A glutamate stands out on a mostly hydrophobic stretch of β-sheet in the target, small ribosomal subunit protein bS6 from Elusimicrobiaceae. The binder is a nanobody, numbered here sequentially along its chain, as is the target.

Target sequence: MRTYESVLIVKPQLSDGEVGEFVTKAKELITKNGGEVISEEKLGRRKFTHEVNHVRDGFYLYLKFKAEPKFVKVFEDALKLNEKVLRSMTMVAVEVKVKPAPVVAK

Starting nanobody: QVQLQESGGGLVQAGGSLRLSCAASGYTFNLGRMGWYRQAPGKEREFVAAILVFDVTLYADSVKGRFTISRDNAKNTVYLQMNSLKPEDTAVYYCAASRAGGGETAYWGQGTQVTVSS

Folding the sequences together gives this model.
Amino acid sequence: MRTYESVLIVKPQLSDGEVGEFVTKAKELITKNGGEVISEEKLGRRKFTHEVNHVRDGFYLYLKFKAEPKFVKVFEDALKLNEKVLRSMTMVAVEVKVKPAPVVAK
Amino acid sequence: QVQLQESGGGLVQAGGSLRLSCAASGYTFNLGRMGWYRQAPGKEREFVAAILVFDVTLYADSVKGRFTISRDNAKNTVYLQMNSLKPEDTAVYYCAASRAGGGETAYWGQGTQVTVSS
């Protein structure tokens, strides 16, 4: 099991209810495959200008979850096939490996 | 294959500001997450802030409204603007990065000391 973070951009035309339903189904895909959802954030809609804006228009979502590494491809493939998803990317969350800060010694 | 170099740490009075920089070099393709962590002596390293793909930003509750993370993709550099600093912000600040995709480990810098005096 590793911790992952996914950023998803879904169609901006989805209602709040439709976004909620989408998030529920995404969480179910994670849990059905033995994963655990740690947190979810609805980041909101972003709109871009045509002249200089590199930000993609859409509804932005964030999911943090634990899963087996092999699930990442399953998740991304499912998102790629979903007509509501404009973009997605999954990253390994940065694990915090605790080590007390010792007095410097050689 | 990625080296992270932090800079901008130092000693500052409470209420003051510092700006940390973290420059990535080497094979920097597709670094989808860059962020800051900190560790005070005898404590666990904790999350401070991150900037993700699509310019999504995340902050620890303890720094929201005081710290701002930003990224210059042309320079492969991430910045942490730290305002309204408090003595409890004293720590070694570490830059960390990871690539998009599964199975990759994170890259860490060596850290920069931030000390906030009262």

That glutamate, target Glu5, forms a salt bridge with binder Arg33 in CDR1. CDR2 covers the sheet around target Val7 and Met89, while CDR3 follows the strand carrying target Thr90 and Val92. All structures and effects come from computation, and none from experiment. Each mutant is compared with the parent, the best design so far, and every substitution is in the binder.

The first mutant, p.Leu58Phe in CDR2, has stronger predicted binding. Both side chains rest against target Tyr62, so the gain may come from an aromatic ring fitting that neighbour more closely. This becomes the parent.

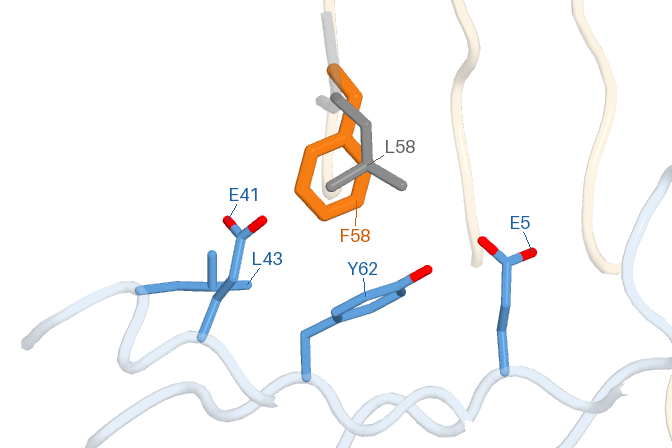
p.Leu58Phe near target Leu43 and Tyr62, with the old side chain gray, the new one orange and target residues blue. In every panel, a dashed line is a polar contact in that particular model; some don't hold up in repeat predictions, and the text doesn't count them.

With p.Asn30Asp in CDR1, predicted binding is essentially unchanged. Asn30 only grazes target Met89 and aspartate has no stable partner, suggesting a peripheral position. Binder Gly103 picks up a backbone hydrogen bond to target Arg2, but the parent stays.

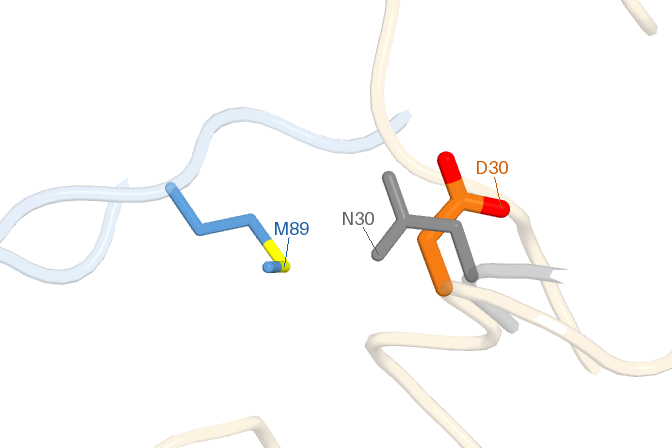
p.Asn30Asp beside target Met89.

The substitution p.Ala96Gly in CDR3 is predicted to be very harmful. Alanine's methyl group touches target Val94, which glycine cannot reach, and binder Asp55 also loses its backbone hydrogen bond to target Arg46. Added flexibility at the base of CDR3 may contribute.

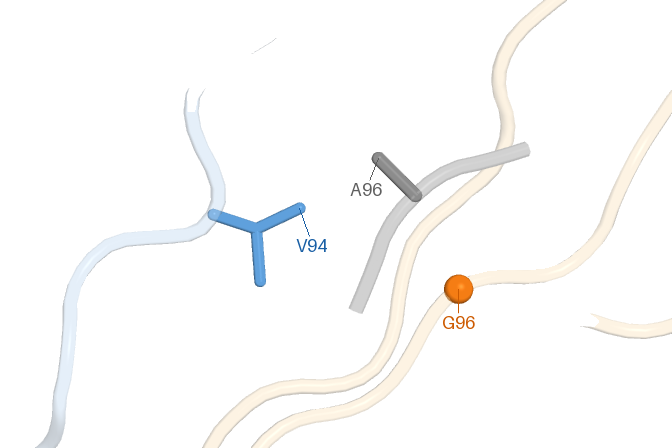
p.Ala96Gly beside target Val94.

Together, p.Asp55Gly in CDR2 and p.Ala100Asn in CDR3 improve predicted binding. Gly55 gives up the hydrogen bond to target Arg46, while Asn100 keeps alanine's contact with target Met89. Elsewhere, binder Arg33 reaches target Met91, binder Glu104 meets target Pro69, and binder Arg99 pairs backbone to backbone with target Val92. CDR3 seems better seated, though neither substitution can be credited alone. Both are carried forward.

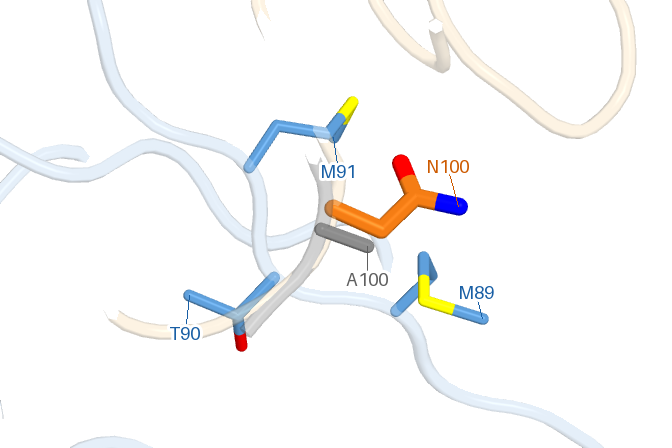
p.Ala100Asn with target Met89, Thr90 and Met91.

A mutant carrying p.Phe54Leu and p.Val56Asp in CDR2 is far inferior by the score, and no reliable binding mode emerges. In the parent, Phe54 spreads across target Val7, Ile9, Arg87, Ser88 and Met89, and Val56 lies on target Val7 and Leu43. Shrinking the ring and placing a charge on this greasy surface could each be costly.

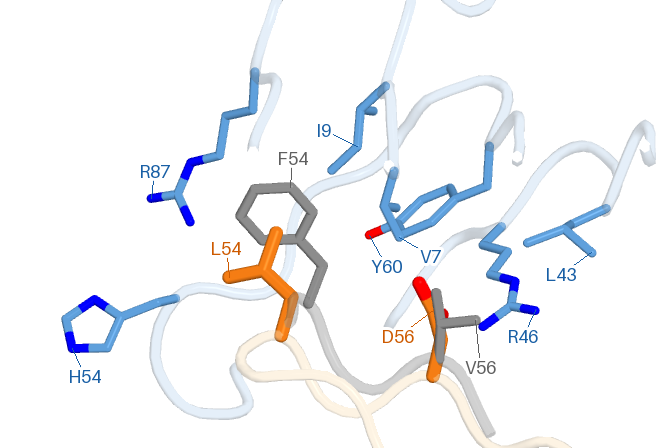
p.Phe54Leu and p.Val56Asp laid onto the parent's pose, near target Val7, Ile9 and Leu43.

For p.Asn100Leu, predicted binding is much weaker. Leucine adds target Met91 to the Met89 contact, but the nanobody shifts: binder Arg33 no longer lies against target Glu5 and Val94, and binder Leu52 trades target Tyr62 for Met89. The extra hydrophobic contact apparently comes at the expense of the overall fit.

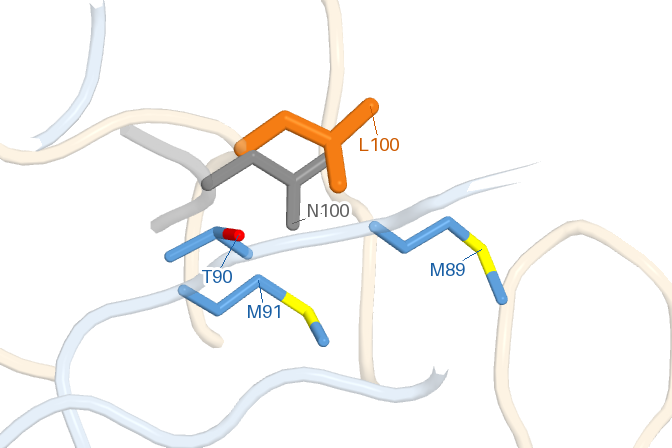
p.Asn100Leu with target Met89, Thr90 and Met91.

Combining p.Gly55Phe with p.Phe58Trp sharply reduces predicted binding. Phe55 finds target His50, and Trp58 moves from target Leu43 and Tyr62 to Val7. Again binder Arg33 loses its packing against target Glu5 and Val94, and binder Leu52 leaves Tyr62. The added bulk in CDR2 may disturb its neighbours.

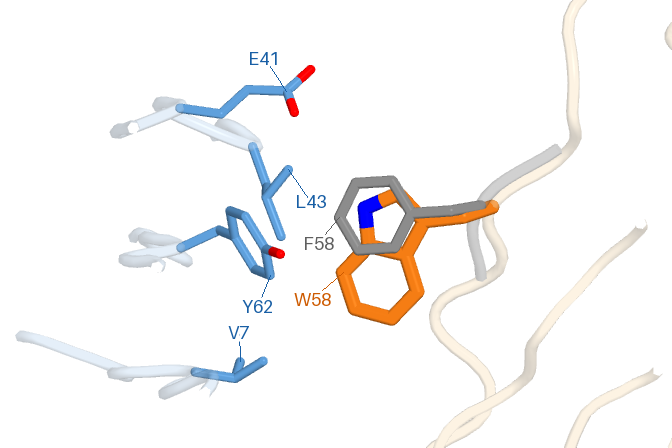
p.Phe58Trp among target Val7, Leu43 and Tyr62.

The pair p.Phe58Leu and p.Glu104Asp is predicted to be helpful. The restored Leu58 keeps target Tyr62 but lets go of Leu43. In CDR3, Glu104 had touched target Pro69 and Arg2, bonding to the latter through its backbone, whereas the shorter Asp104 makes a salt bridge with Arg2. Binder Tyr37 gains a hydrogen bond to the backbone of target Val94 as binder Ala96 loses touch with that residue. Since leucine was earlier inferior to phenylalanine, the salt bridge is the likelier cause, although it is not tested alone. This is the new parent.

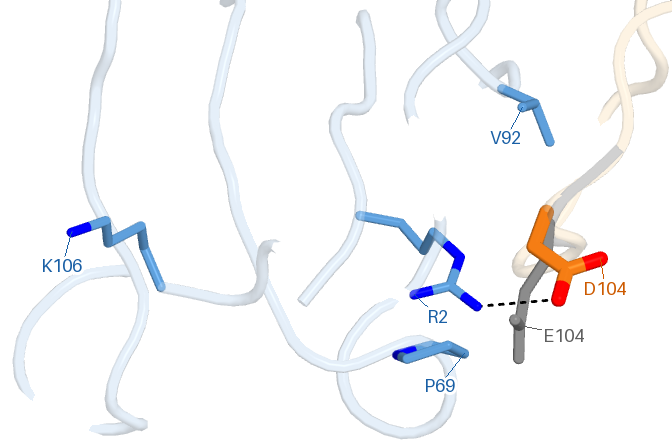
p.Glu104Asp with target Arg2 and Pro69.

Introducing p.Ser98Pro and p.Gly103Phe into CDR3 gives a far inferior score and no trustworthy pose. The parent's Ser98 hydrogen-bonds to the backbone of target Val92, and the backbone of Gly103 bonds to target Tyr4. Proline removes the hydroxyl, and phenylalanine may obstruct a turn suited to glycine.

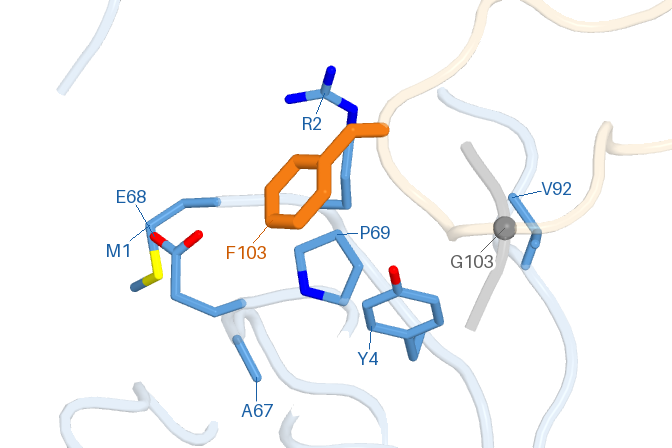
p.Gly103Phe laid onto the parent's pose, near target Arg2, Tyr4 and Pro69.

Predicted binding is weaker with p.Arg33Tyr. Tyrosine touches the same target residues, Glu5, Met91 and Val94, but cannot form the salt bridge. The pose shifts, and binder Tyr37 loses its hydrogen bond to target Val94. Packing alone does not seem to replace the charge.

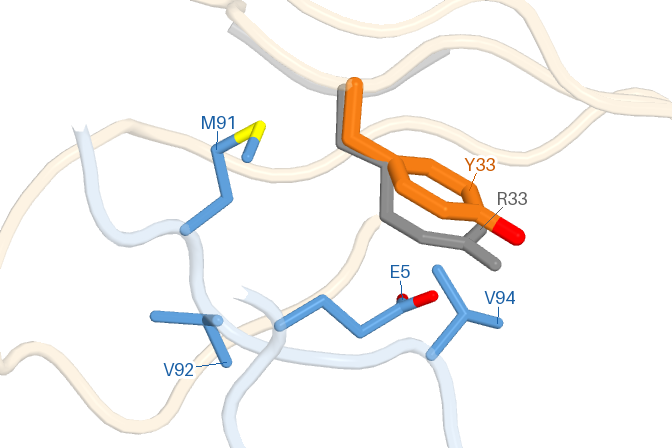
p.Arg33Tyr with target Glu5, Met91 and Val94.

The double mutant p.Arg33Gly with p.Gly102Leu is predicted to be very harmful, and the model cannot place it with confidence. Glycine removes the side chain that pairs with target Glu5, while leucine may strain the CDR3 turn where Gly102 bonds through its backbone to target Tyr4.

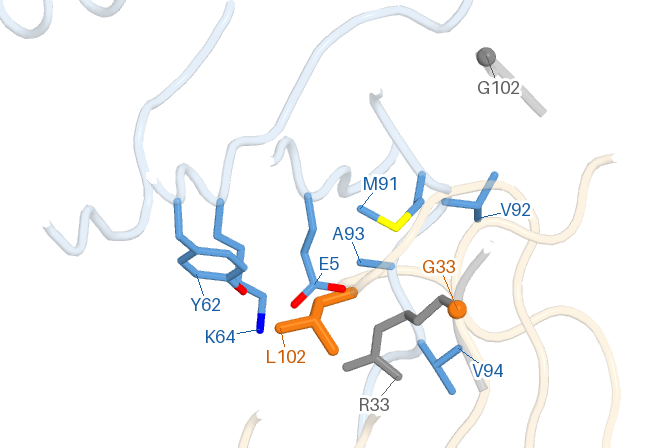
p.Arg33Gly and p.Gly102Leu laid onto the parent's pose, with target Glu5, Met91 and Val94.

With p.Phe54Asp and p.Val56Leu, predicted binding is greatly reduced and the pose is uncertain. Aspartate offers a small, charged group where the ring covered target Val7, Ile9 and Met89. That is the more obvious mismatch, but leucine might also fit poorly against target Val7 and Leu43.

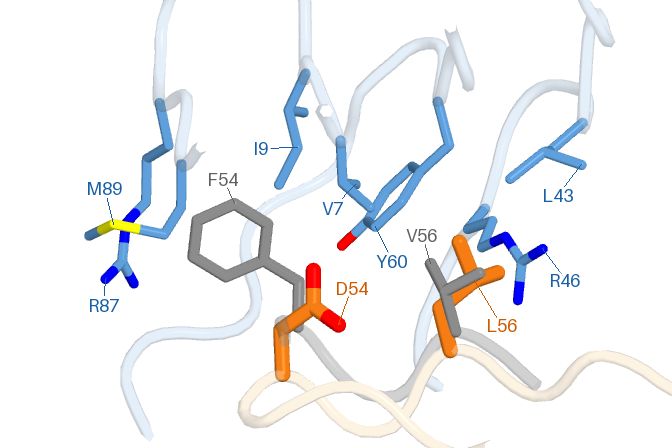
p.Phe54Asp and p.Val56Leu laid onto the parent's pose, near target Val7, Leu43 and Met89.

Pairing p.Arg33Ser with p.Val53Ala in CDR2 makes predicted binding much weaker. Ser33 retains only target Met91, and Ala53 keeps target Met89 and Met91 but falls short of Val7. The nanobody moves, and CDR3 loses backbone hydrogen bonds to target Val92 and Tyr4. Trimming two central side chains seems to loosen the wider interface.

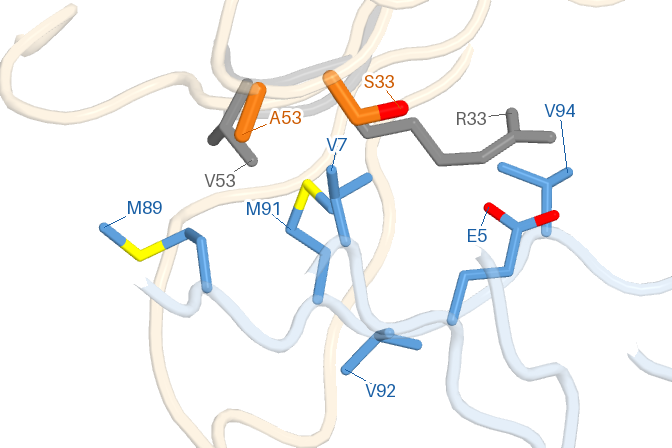
p.Arg33Ser and p.Val53Ala with target Glu5, Val7, Met89 and Met91.

The CDR3 substitution p.Gly101Phe is inferior by the score. The backbone hydrogen bond to target Thr90 survives, and the ring reaches target Val72. However, binder Gly102 and Gly103 release target Tyr4, with Gly103 turning to Arg2, and binder Tyr37 loses its bond to target Val94. Accommodating the ring probably reshapes the loop.

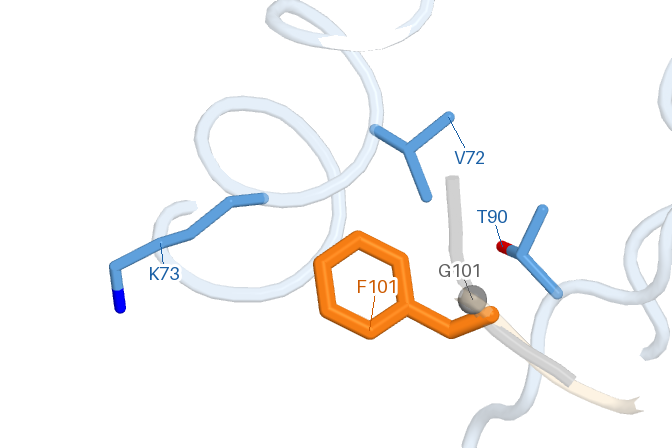
p.Gly101Phe with target Val72 and Thr90.

Taken together, p.Val56Ile and p.Gly103Ala reduce predicted binding. Isoleucine adds target Arg46 and Tyr60 to valine's partners. Ala103 switches its backbone bond from target Tyr4 to Arg2, and binder Asp104 stops packing against Arg2. The disturbed turn may outweigh the added contacts, though the two effects cannot be separated.

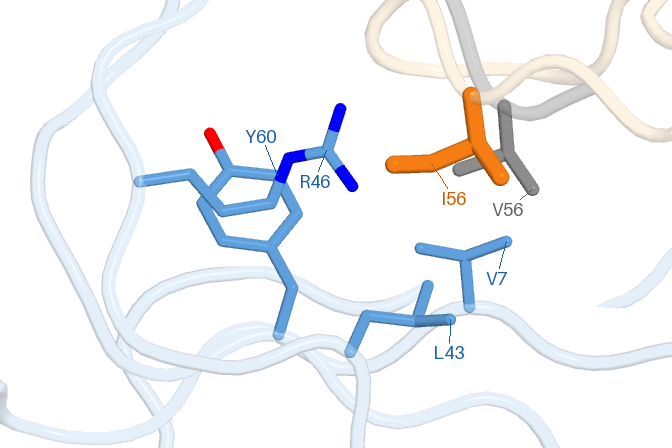
p.Val56Ile with target Val7, Leu43, Arg46 and Tyr60.

On its own, p.Arg33Trp is predicted to be severely harmful, leaving no dependable pose. Like the other replacements here, tryptophan has no charge for target Glu5, and its rigid rings may also fit badly between target Met91 and Val94.

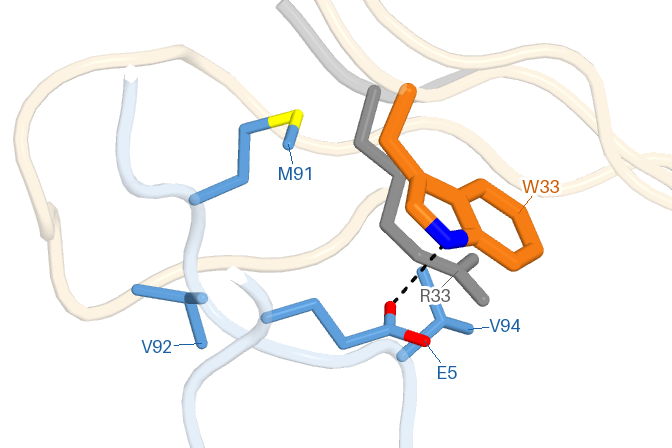
p.Arg33Trp laid onto the parent's pose, with target Glu5, Met91 and Val94.

A mutant with p.Leu52Asp and p.Phe54Tyr is far inferior by the score, and its placement is unresolved. The parent's Leu52 nestles among target Val7, Tyr62 and Met91, where a carboxylate would probably be buried without a partner. The cost of the added hydroxyl at position 54 cannot be judged separately.

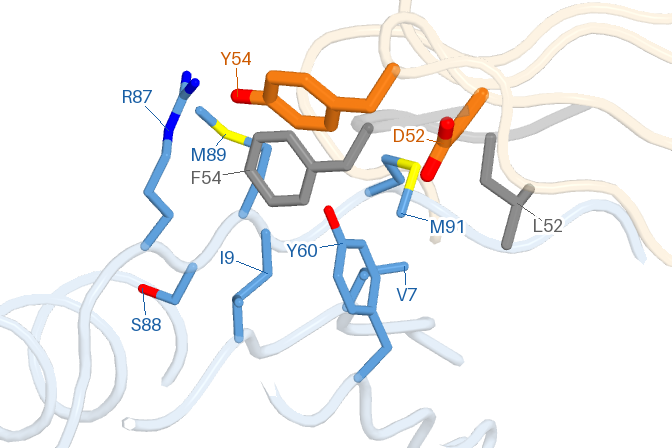
p.Leu52Asp and p.Phe54Tyr laid onto the parent's pose, near target Val7, Ile9, Met89 and Met91.

For p.Leu58Tyr, predicted binding is much weaker, and no convincing complex forms. Leucine's contact with target Tyr62 does not explain this, since phenylalanine was helpful in an earlier parent. The hydroxyl may be hard to accommodate, or the position may have changed with its surroundings.

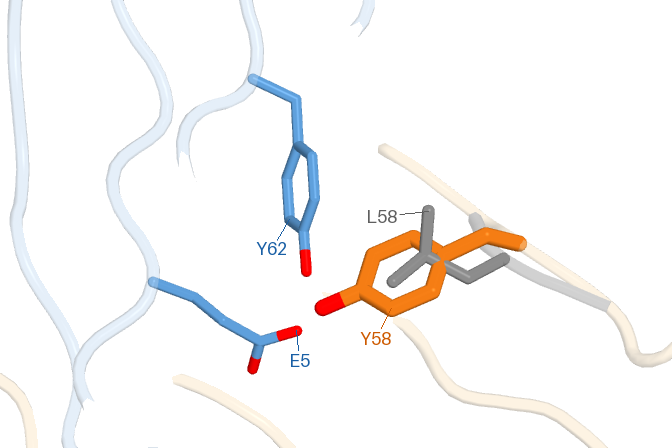
p.Leu58Tyr laid onto the parent's pose, near target Glu5 and Tyr62.

The best design overall carries p.Asp55Gly, p.Ala100Asn and p.Glu104Asp, with position 58 back at leucine. Its predicted binding is far stronger than that of the starting nanobody, and its interface is modelled with confidence.

Final nanobody: QVQLQESGGGLVQAGGSLRLSCAASGYTFNLGRMGWYRQAPGKEREFVAAILVFGVTLYADSVKGRFTISRDNAKNTVYLQMNSLKPEDTAVYYCAASRNGGGDTAYWGQGTQVTVSS

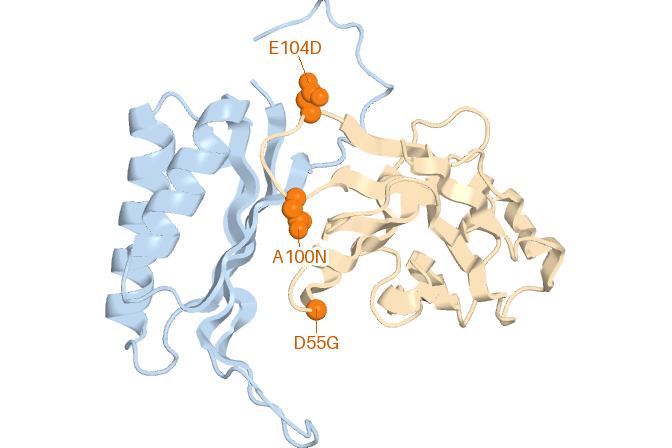
The final complex, with the target pale blue, the binder pale orange and side chains that differ from the start as orange spheres.

The predictions favor a binder with a hydrophobic centre and well-placed charges. Arg33 should face target Glu5, and Asp104 appears to suit target Arg2. The sheet around target Val7, Ile9, Leu43, Tyr62, Met89 and Met91 is best covered by binder Leu52, Val53, Phe54 and Val56, although these were only changed alongside other substitutions. Position 58 accepts leucine or phenylalanine. In CDR3, the predictions favor keeping Ala96, Ser98 for the backbone of target Val92, asparagine over leucine at position 100, and glycines at 101 to 103 for backbone bonds to target Thr90 and Tyr4. They argue against replacing Arg33, putting acids on the hydrophobic sheet, placing tyrosine at 58, and adding bulk that gains a local contact while displacing established ones.